Side-chain swaps in a minibinder against the Arabidopsis thaliana putative lipid-binding protein At4g00165

Target sequence, possibly one domain of At4g00165: HVTPGATVKPCPPPPAKQATTKCPRDTLKFGVCGSWLGLVSEVIGTPPSQECCSLIKGLADFEAAVCLCTALKTSILGVAPVKIPVALTLLLNSCGKNVPQGFVC

Starting binder, 90 residues: SIMKELEKLIREGENMLKKEKDELLRNIIKIVLAIVRRVKRGKGDLKYNYIVLRVFRRMAAEEENPVKKRKIERIVRVLEKLIKLMEAQQ

Predicted complex (target, then binder):
Amino acid sequence: HVTPGATVKPCPPPPAKQATTKCPRDTLKFGVCGSWLGLVSEVIGTPPSQECCSLIKGLADFEAAVCLCTALKTSILGVAPVKIPVALTLLLNSCGKNVPQGFVC
Amino acid sequence: SIMKELEKLIREGENMLKKEKDELLRNIIKIVLAIVRRVKRGKGDLKYNYIVLRVFRRMAAEEENPVKKRKIERIVRVLEKLIKLMEAQQ
Repeated sequence: HVTPGATVKPCPPPPAKQATTKCPRDTLKFGVCGSWLGLVSEVIGTPPSQECCSLIKGLADFEAAVCLCTALKTSILGVAPVKIPVALTLLLNSCGKNVPQGFVC
Repeated sequence: SIMKELEKLIREGENMLKKEKDELLRNIIKIVLAIVRRVKRGKGDLKYNYIVLRVFRRMAAEEENPVKKRKIERIVRVLEKLIKLMEAQQ
């Protein structure tokens, strides 16, 4: 007799292949931008750190915007949604990137 | 003196912040205050301040609400005055 064993069904479907809208970096690494992303007044008066900017250095503007948007939305820092557009725009521009036209985080 | 001019800009920003209830505008004012205070401490970064100015000018240009637009423009003028003071020190 074969008893039906516990069946493991934890296999989620793979992401859609067309997901060029995903961040190509590990978004947890954006923790090095944490205090700057949180708009702490002493830090926001300075450019972002080189370590923070290096995370988007090889990325196109759209990829960088997606990465930062993802990091800001999943941040445990409690960034209010109204702060996200300012933080995204300033960080991108301070790191030599532009916000793509029509991009909405 | 430059110190007196910087203190005037800080007072102007603090007055705007006291009156402002819109969280986005409050954040923009706080950013400018942080920048002016760093310049007063001798730690300003002119290149960064030009970037912030460009961003805030664009925000004002894209703002459709005329009351909010005028408020952003006031904040931009504080940053413009700061940048002119910094340029005069070069």

The site has two parts. Target residues 36 to 48 run from helix into loop and include Ser41, Glu42, Ile44, Gly45, Thr46 and Pro47. A helical stretch of the target supplies Val82, Lys83, Val86, Thr89, Leu90, Asn93 and Ser94. The binder meets both with its second and third helices.

All structures and effects on binding described here are computed, and none is measured. Each trial is compared with the parent, the best design up to that point. Target residues are labelled as such, and all others belong to the binder.

1. The swap p.Arg38Asn replaces a helix 2 arginine that rests against target Gly45 and Thr46. Predicted binding is greatly improved, and the variant becomes the parent. Asn38 forms hydrogen bonds to the backbone of target Glu42 and Gly45. A short amide probably suits this exposed backbone better than a long, flexible, charged side chain.

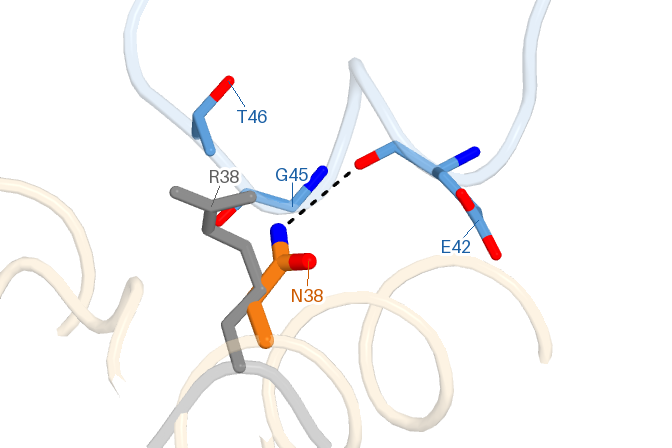
The p.Arg38Asn swap, with the old side chain in gray, the new one in orange, and target Glu42, Gly45 and Thr46 in blue. Throughout, dashed lines are the polar contacts of just the one model drawn; some don't hold up in repeat predictions, and the text doesn't count them.

2. In helix 3, p.Tyr48Phe alters a residue that touches target Trp36, Gly45, Thr46 and Pro47 and hydrogen-bonds to the backbone of target Ile44. The swap is predicted to be very harmful, so the parent stays. Phe48 keeps these neighbours and adds target Ser94, but has no hydroxyl to make the hydrogen bond. That bond likely anchors the ring in a way packing cannot replace.

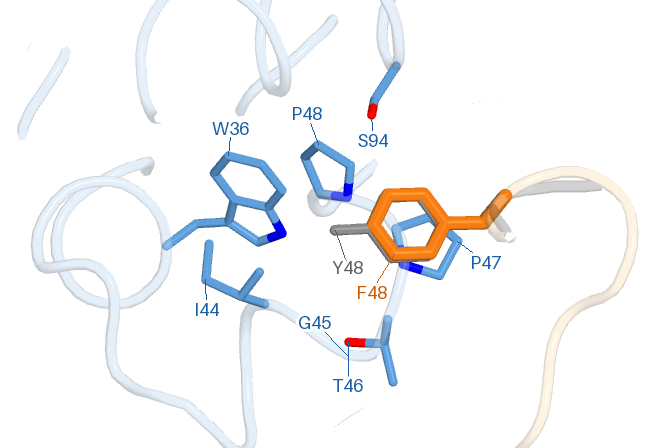
The p.Tyr48Phe swap among target Trp36, Ile44 to Pro48, and Ser94.

3. The pair p.Asn27Phe + p.Ile35Gln changes helix 2 residues that contact target Lys83 and Gly45, respectively. Predicted binding is improved, and both swaps are carried forward. Phe27 reaches target Ile44 and Val86 as well as Lys83, while Gln35 stays on target Gly45. The ring's wider nonpolar contact is a plausible cause, although the trial does not separate the swaps.

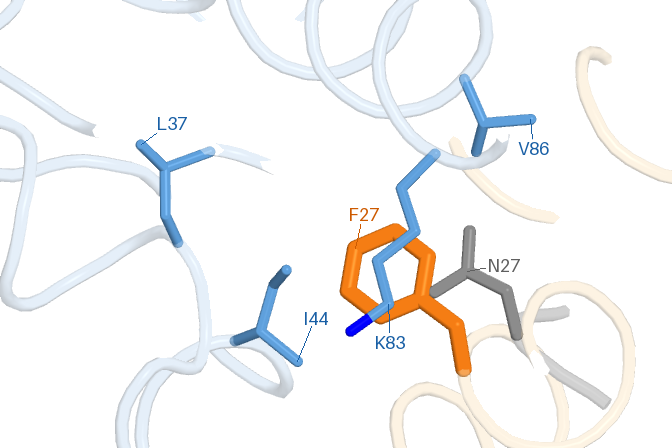
The p.Asn27Phe swap with target Leu37, Ile44, Lys83 and Val86.

4. This trial combines p.Glu23Gln + p.Tyr48Leu. Glu23, in helix 2, touches target Val82 and forms a salt bridge with target Lys83; Tyr48 lies along target Ile44 to Pro47 and Ser94. Predicted binding is reduced, and neither swap is kept. Gln23 loses the salt bridge, and Leu48 reaches only target Thr46 and Pro47, with no backbone hydrogen bond. Given trial 2, losing the tyrosine probably contributes.

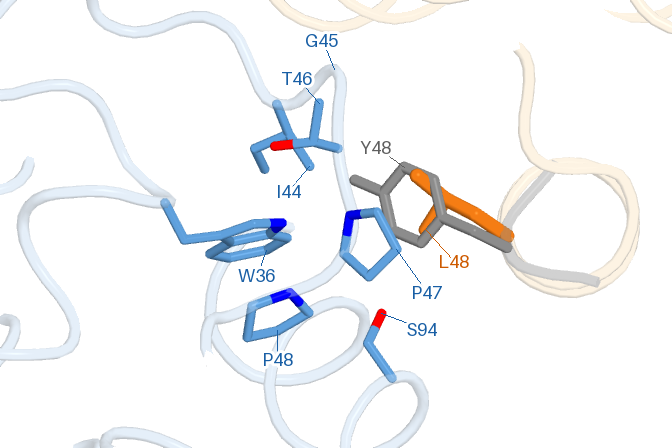
The p.Tyr48Leu swap among target Trp36, Ile44 to Pro48, and Ser94.

5. The swap p.Val52Leu lengthens a helix 3 side chain seated on target Leu90. It is predicted to be harmful and is dropped. Leu52 still meets target Leu90, but nearby Tyr48 loses packing against target Ile44 and Ser94. The extra bulk may shift the helix in a closely fitted region.

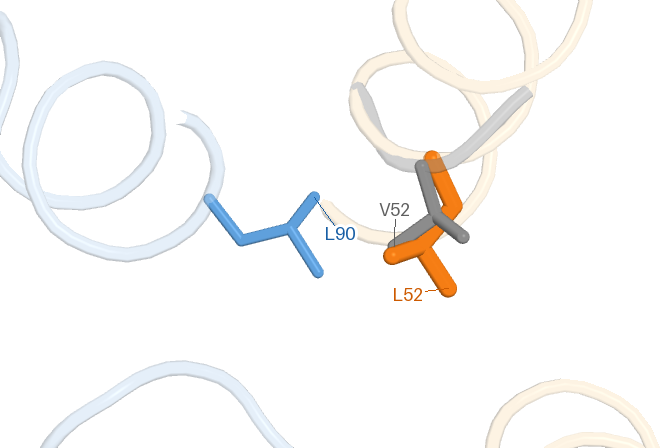
The p.Val52Leu swap beside target Leu90.

6. In helix 2, p.Leu24Val + p.Ala34Arg replaces residues touching target Val82 and Glu42, respectively. Predicted binding is essentially unchanged, and the parent stands. Val24 keeps its partner, while Arg34 hydrogen-bonds to target Ser41 and leans on target Ile44. Phe27 and Ile31 both lose contact with that isoleucine, so gains and losses may cancel.

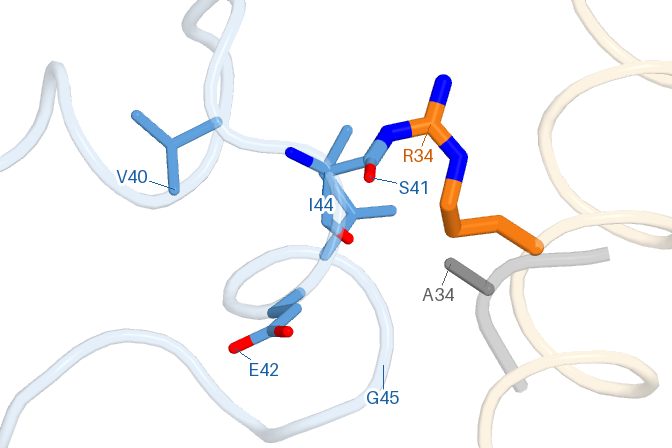
The p.Ala34Arg swap with target Val40, Ser41, Glu42, Ile44 and Gly45.

7. The swap p.Lys30Leu replaces a helix 2 lysine that only grazes target Ser41. It is predicted to be slightly helpful and enters the parent. Leu30 is just as peripheral, but Phe27 now meets target Leu39 instead of Ile44, Ile31 gains target Ser41, and Asn38 loses its bond to target Gly45. The small benefit may be indirect, as the leucine's own contacts do not explain it.

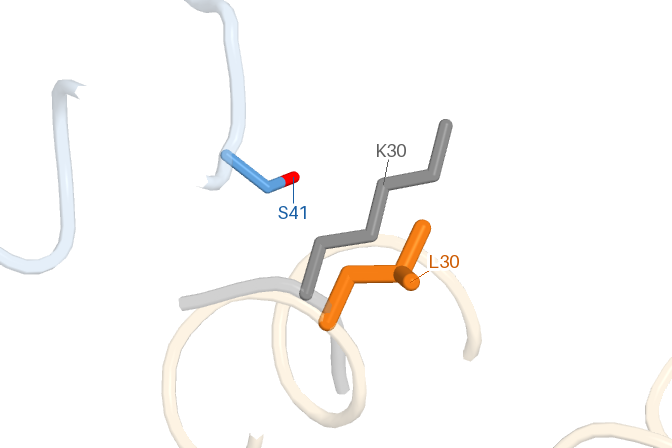
The p.Lys30Leu swap near target Ser41.

8. With p.Gln35Leu, a nonpolar residue replaces the glutamine lying against target Gly45. The swap is predicted to be harmless but brings no gain and is not kept. Leu35 covers the same glycine, and Asn38 regains its bond there. Contact with a glycine may depend little on side-chain polarity.

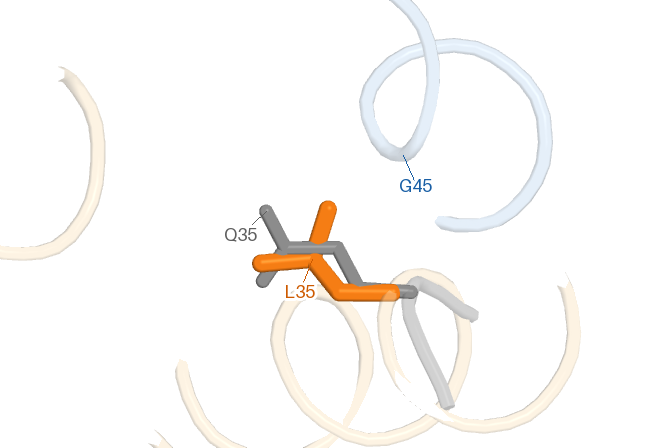
The p.Gln35Leu swap beside target Gly45.

9. In helix 3, p.Met59Phe replaces a methionine touching target Val86. Predicted binding is about the same, so Met59 stays. Phe59 extends to target Thr89, and Phe27 adds contacts while Ile31 loses target Ile44. There appears to be room for a ring here, but no need for one.

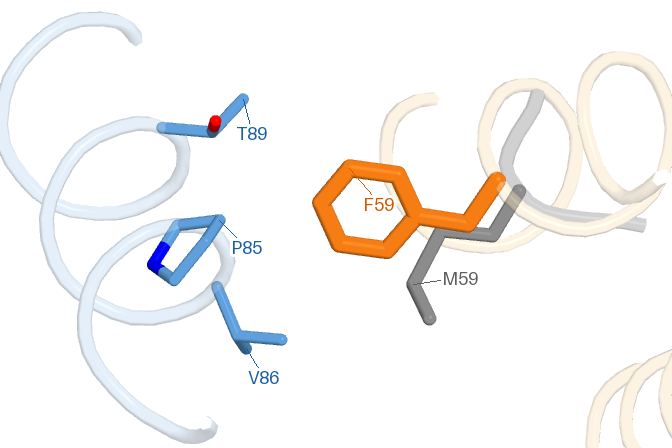
The p.Met59Phe swap with target Pro85, Val86 and Thr89.

10. The swap p.Gln35Val puts a short, branched residue where glutamine meets target Gly45. It leaves predicted binding unchanged, and the parent is retained. Val35 still reaches the glycine, suggesting that length matters little. A salt bridge from Glu23 to target Lys83 also appears, without net benefit.

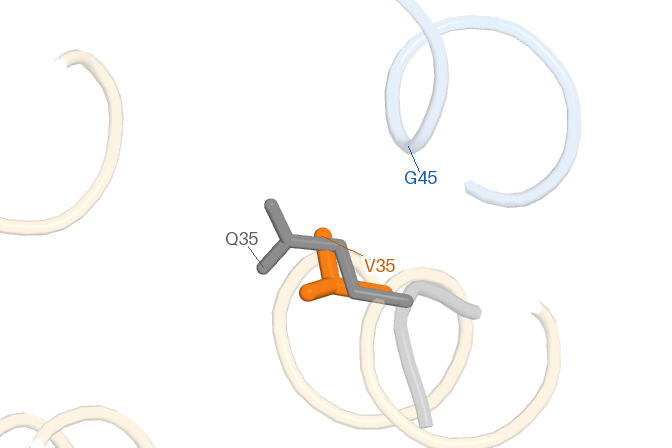
The p.Gln35Val swap beside target Gly45.

11. The pair p.Leu30Lys + p.Tyr50Lys changes a leucine that skims target Ser41 and a helix 3 tyrosine with no consistent target contact. Together they are predicted to be harmless, and the parent stays. Neither lysine settles against the target, which may explain the tolerance. Reversing trial 7 at no clear cost in this pair suggests that any preference at position 30 is weak.

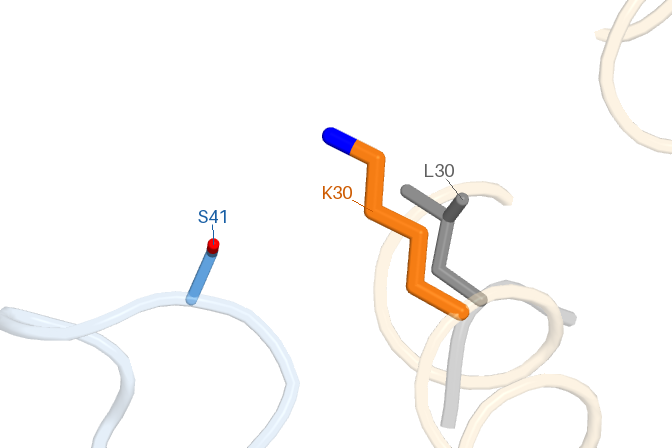
The p.Leu30Lys swap near target Ser41.

12. The swap p.Gln35Asn shortens the amide side chain facing target Gly45. Predicted binding is unchanged, and Gln35 remains. Asn35 holds the same contact, as leucine and valine do, so this position seems to accept varied chemistry.

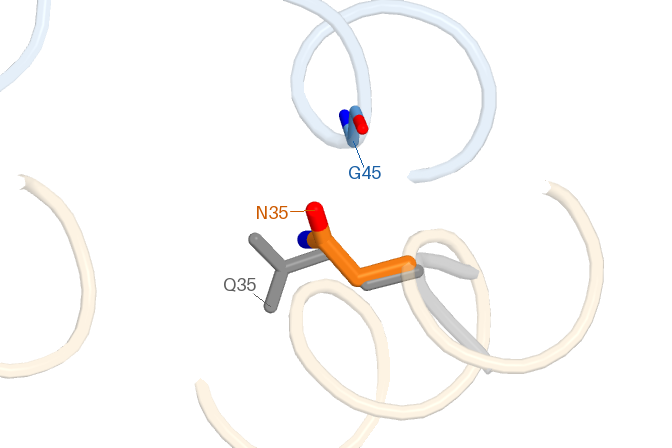
The p.Gln35Asn swap beside target Gly45.

13. In helix 3, p.Val52Leu + p.Val55Ser replaces two valines that share target Leu90, with Val55 also touching target Thr89. Predicted binding is greatly reduced, and the pair is discarded. Leu52 stays on target Leu90, whereas Ser55 trades its packing for a hydrogen bond to target Asn93. The loss exceeds that of Leu52 alone in an earlier parent, suggesting that the polar bond is a poor substitute for nonpolar cover.

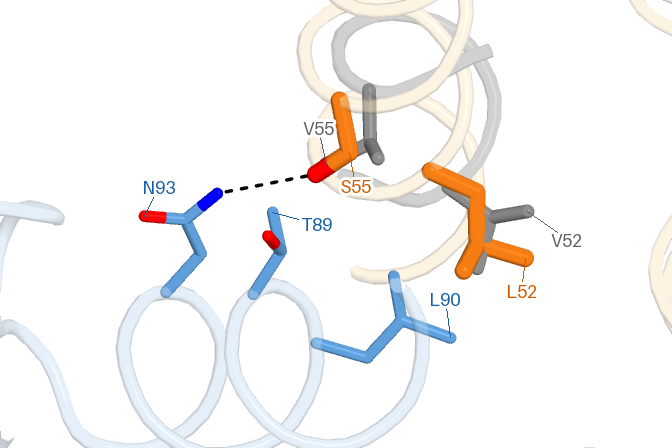
The p.Val52Leu + p.Val55Ser swaps with target Thr89, Leu90 and Asn93.

14. The pair p.Ala34Gly + p.Asp45His alters an alanine against target Glu42 and a loop aspartate against target Pro47. It is predicted to be harmless, without displacing the parent. Gly34 makes only glancing contact with target Ser41, Glu42 and Gly45, while His45 spans target Thr46 and Pro47. The alanine methyl seems dispensable, unless the histidine compensates for it.

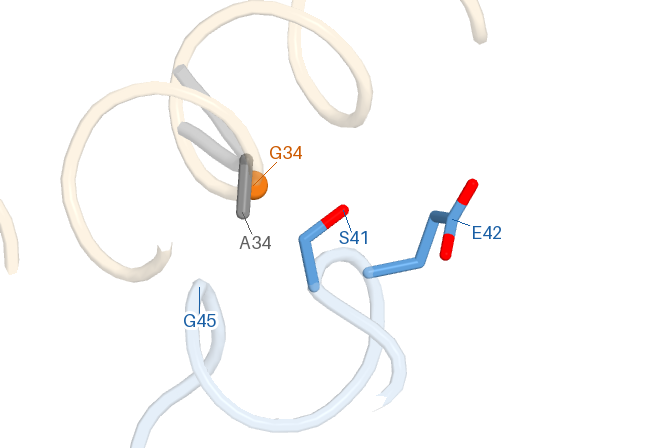
The p.Ala34Gly swap with target Ser41, Glu42 and Gly45.

15. The swap p.Glu23Asn removes a charge that, in this parent, sits loosely beside target Val82 and Lys83. Predicted binding is unchanged, and the swap is set aside. Asn23 merely brushes target Ala80 and Val82, consistent with a rim position that contributes little.

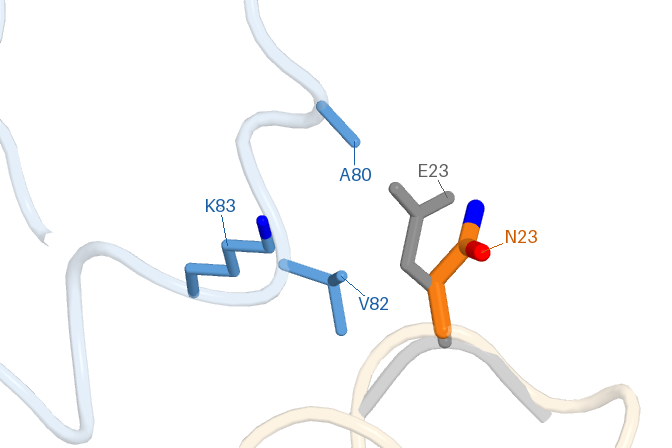
The p.Glu23Asn swap with target Ala80, Val82 and Lys83.

16. This trial joins p.Ala34Asn + p.Asn49Tyr. Ala34 contacts target Glu42, and Asn49, in helix 3, scarcely reaches target Gly45. The combination is predicted to be harmful and is not kept. Asn34 hydrogen-bonds to the backbone of target Ile44, Tyr49 remains marginal, and Asp45 loses target Pro47. These contacts do not reveal which swap is responsible.

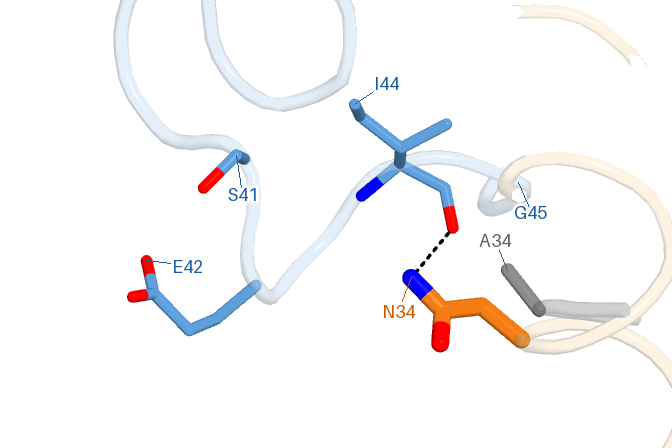
The p.Ala34Asn swap with target Ser41, Glu42, Ile44 and Gly45.

17. On its own, p.Asp45His replaces the loop residue next to target Pro47. Predicted binding is about the same, and the parent holds. His45 again adds target Thr46, apparently too peripheral a contact to matter. This also makes compensation by the histidine in trial 14 less likely.

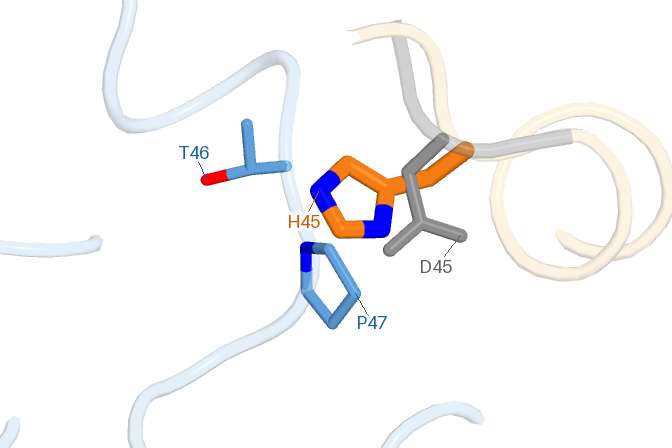
The p.Asp45His swap with target Thr46 and Pro47.

18. The pair p.Glu23Ser + p.Phe27Glu changes the glutamate at the fringe of target Val82 and Lys83 and the ring lying on target Leu39 and Lys83. Predicted binding is sharply reduced, and the parent is kept. Ser23 hardly engages the target. Glu27 gains a hydrogen bond to target Ser41 and a salt bridge to target Lys83 but leaves target Leu39, and Leu24 loses target Val82. Since position 23 tolerates asparagine, the likelier cause is exchanging a nonpolar ring for a charge that is costly to bury, though neither swap is tested alone.

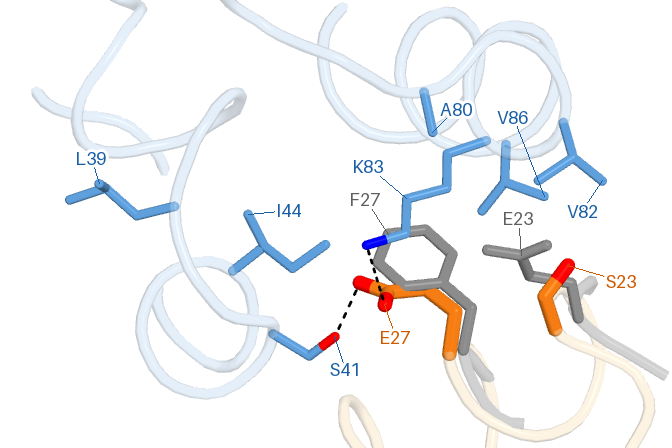
The p.Glu23Ser + p.Phe27Glu swaps with target residues including Leu39, Ser41, Val82 and Lys83.

The best design is the variant from trial 7, carrying p.Asn27Phe + p.Lys30Leu + p.Ile35Gln + p.Arg38Asn. Its predicted binding is greatly improved over the start, and its interface is modelled with confidence.

Final binder: SIMKELEKLIREGENMLKKEKDELLRFIILIVLAQVRNVKRGKGDLKYNYIVLRVFRRMAAEEENPVKKRKIERIVRVLEKLIKLMEAQQ

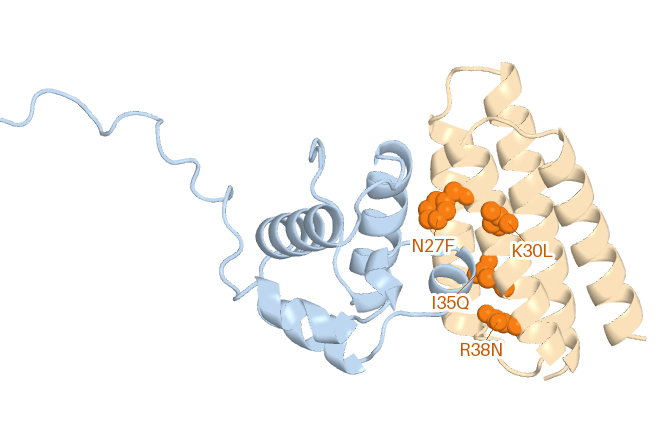
The final complex, with the target in pale blue, the binder in pale orange, and side chains that differ from the start as orange spheres.

On helix 3, the predictions favor tyrosine at position 48, its ring lying along target Ile44 to Pro47 and its hydroxyl available to the target backbone. They also favor compact nonpolar residues at 52 and 55, where valines cover target Leu90. Variants that lose the tyrosine or carry Leu52 have reduced predicted binding, and the loss with Leu52 is larger when Ser55 accompanies it.

On helix 2, the predictions favor asparagine over arginine at 38, although its initial backbone hydrogen bonds are not steady features of the final model. Phenylalanine at 27, beside target Lys83, is favored on the evidence of paired swaps, while glutamate there appears best avoided. Leu24 and Ile31, with Met59 on helix 3, supply further nonpolar contact. Positions 23, 35, 45 and 59 tolerate the single swaps tried, and position 30 leans only slightly toward leucine. New polar contacts at 27, 34 or 55 come with no net gain, so the predictions favor keeping Tyr48 and Asn38 and preserving closely fitted nonpolar packing across both parts of the site.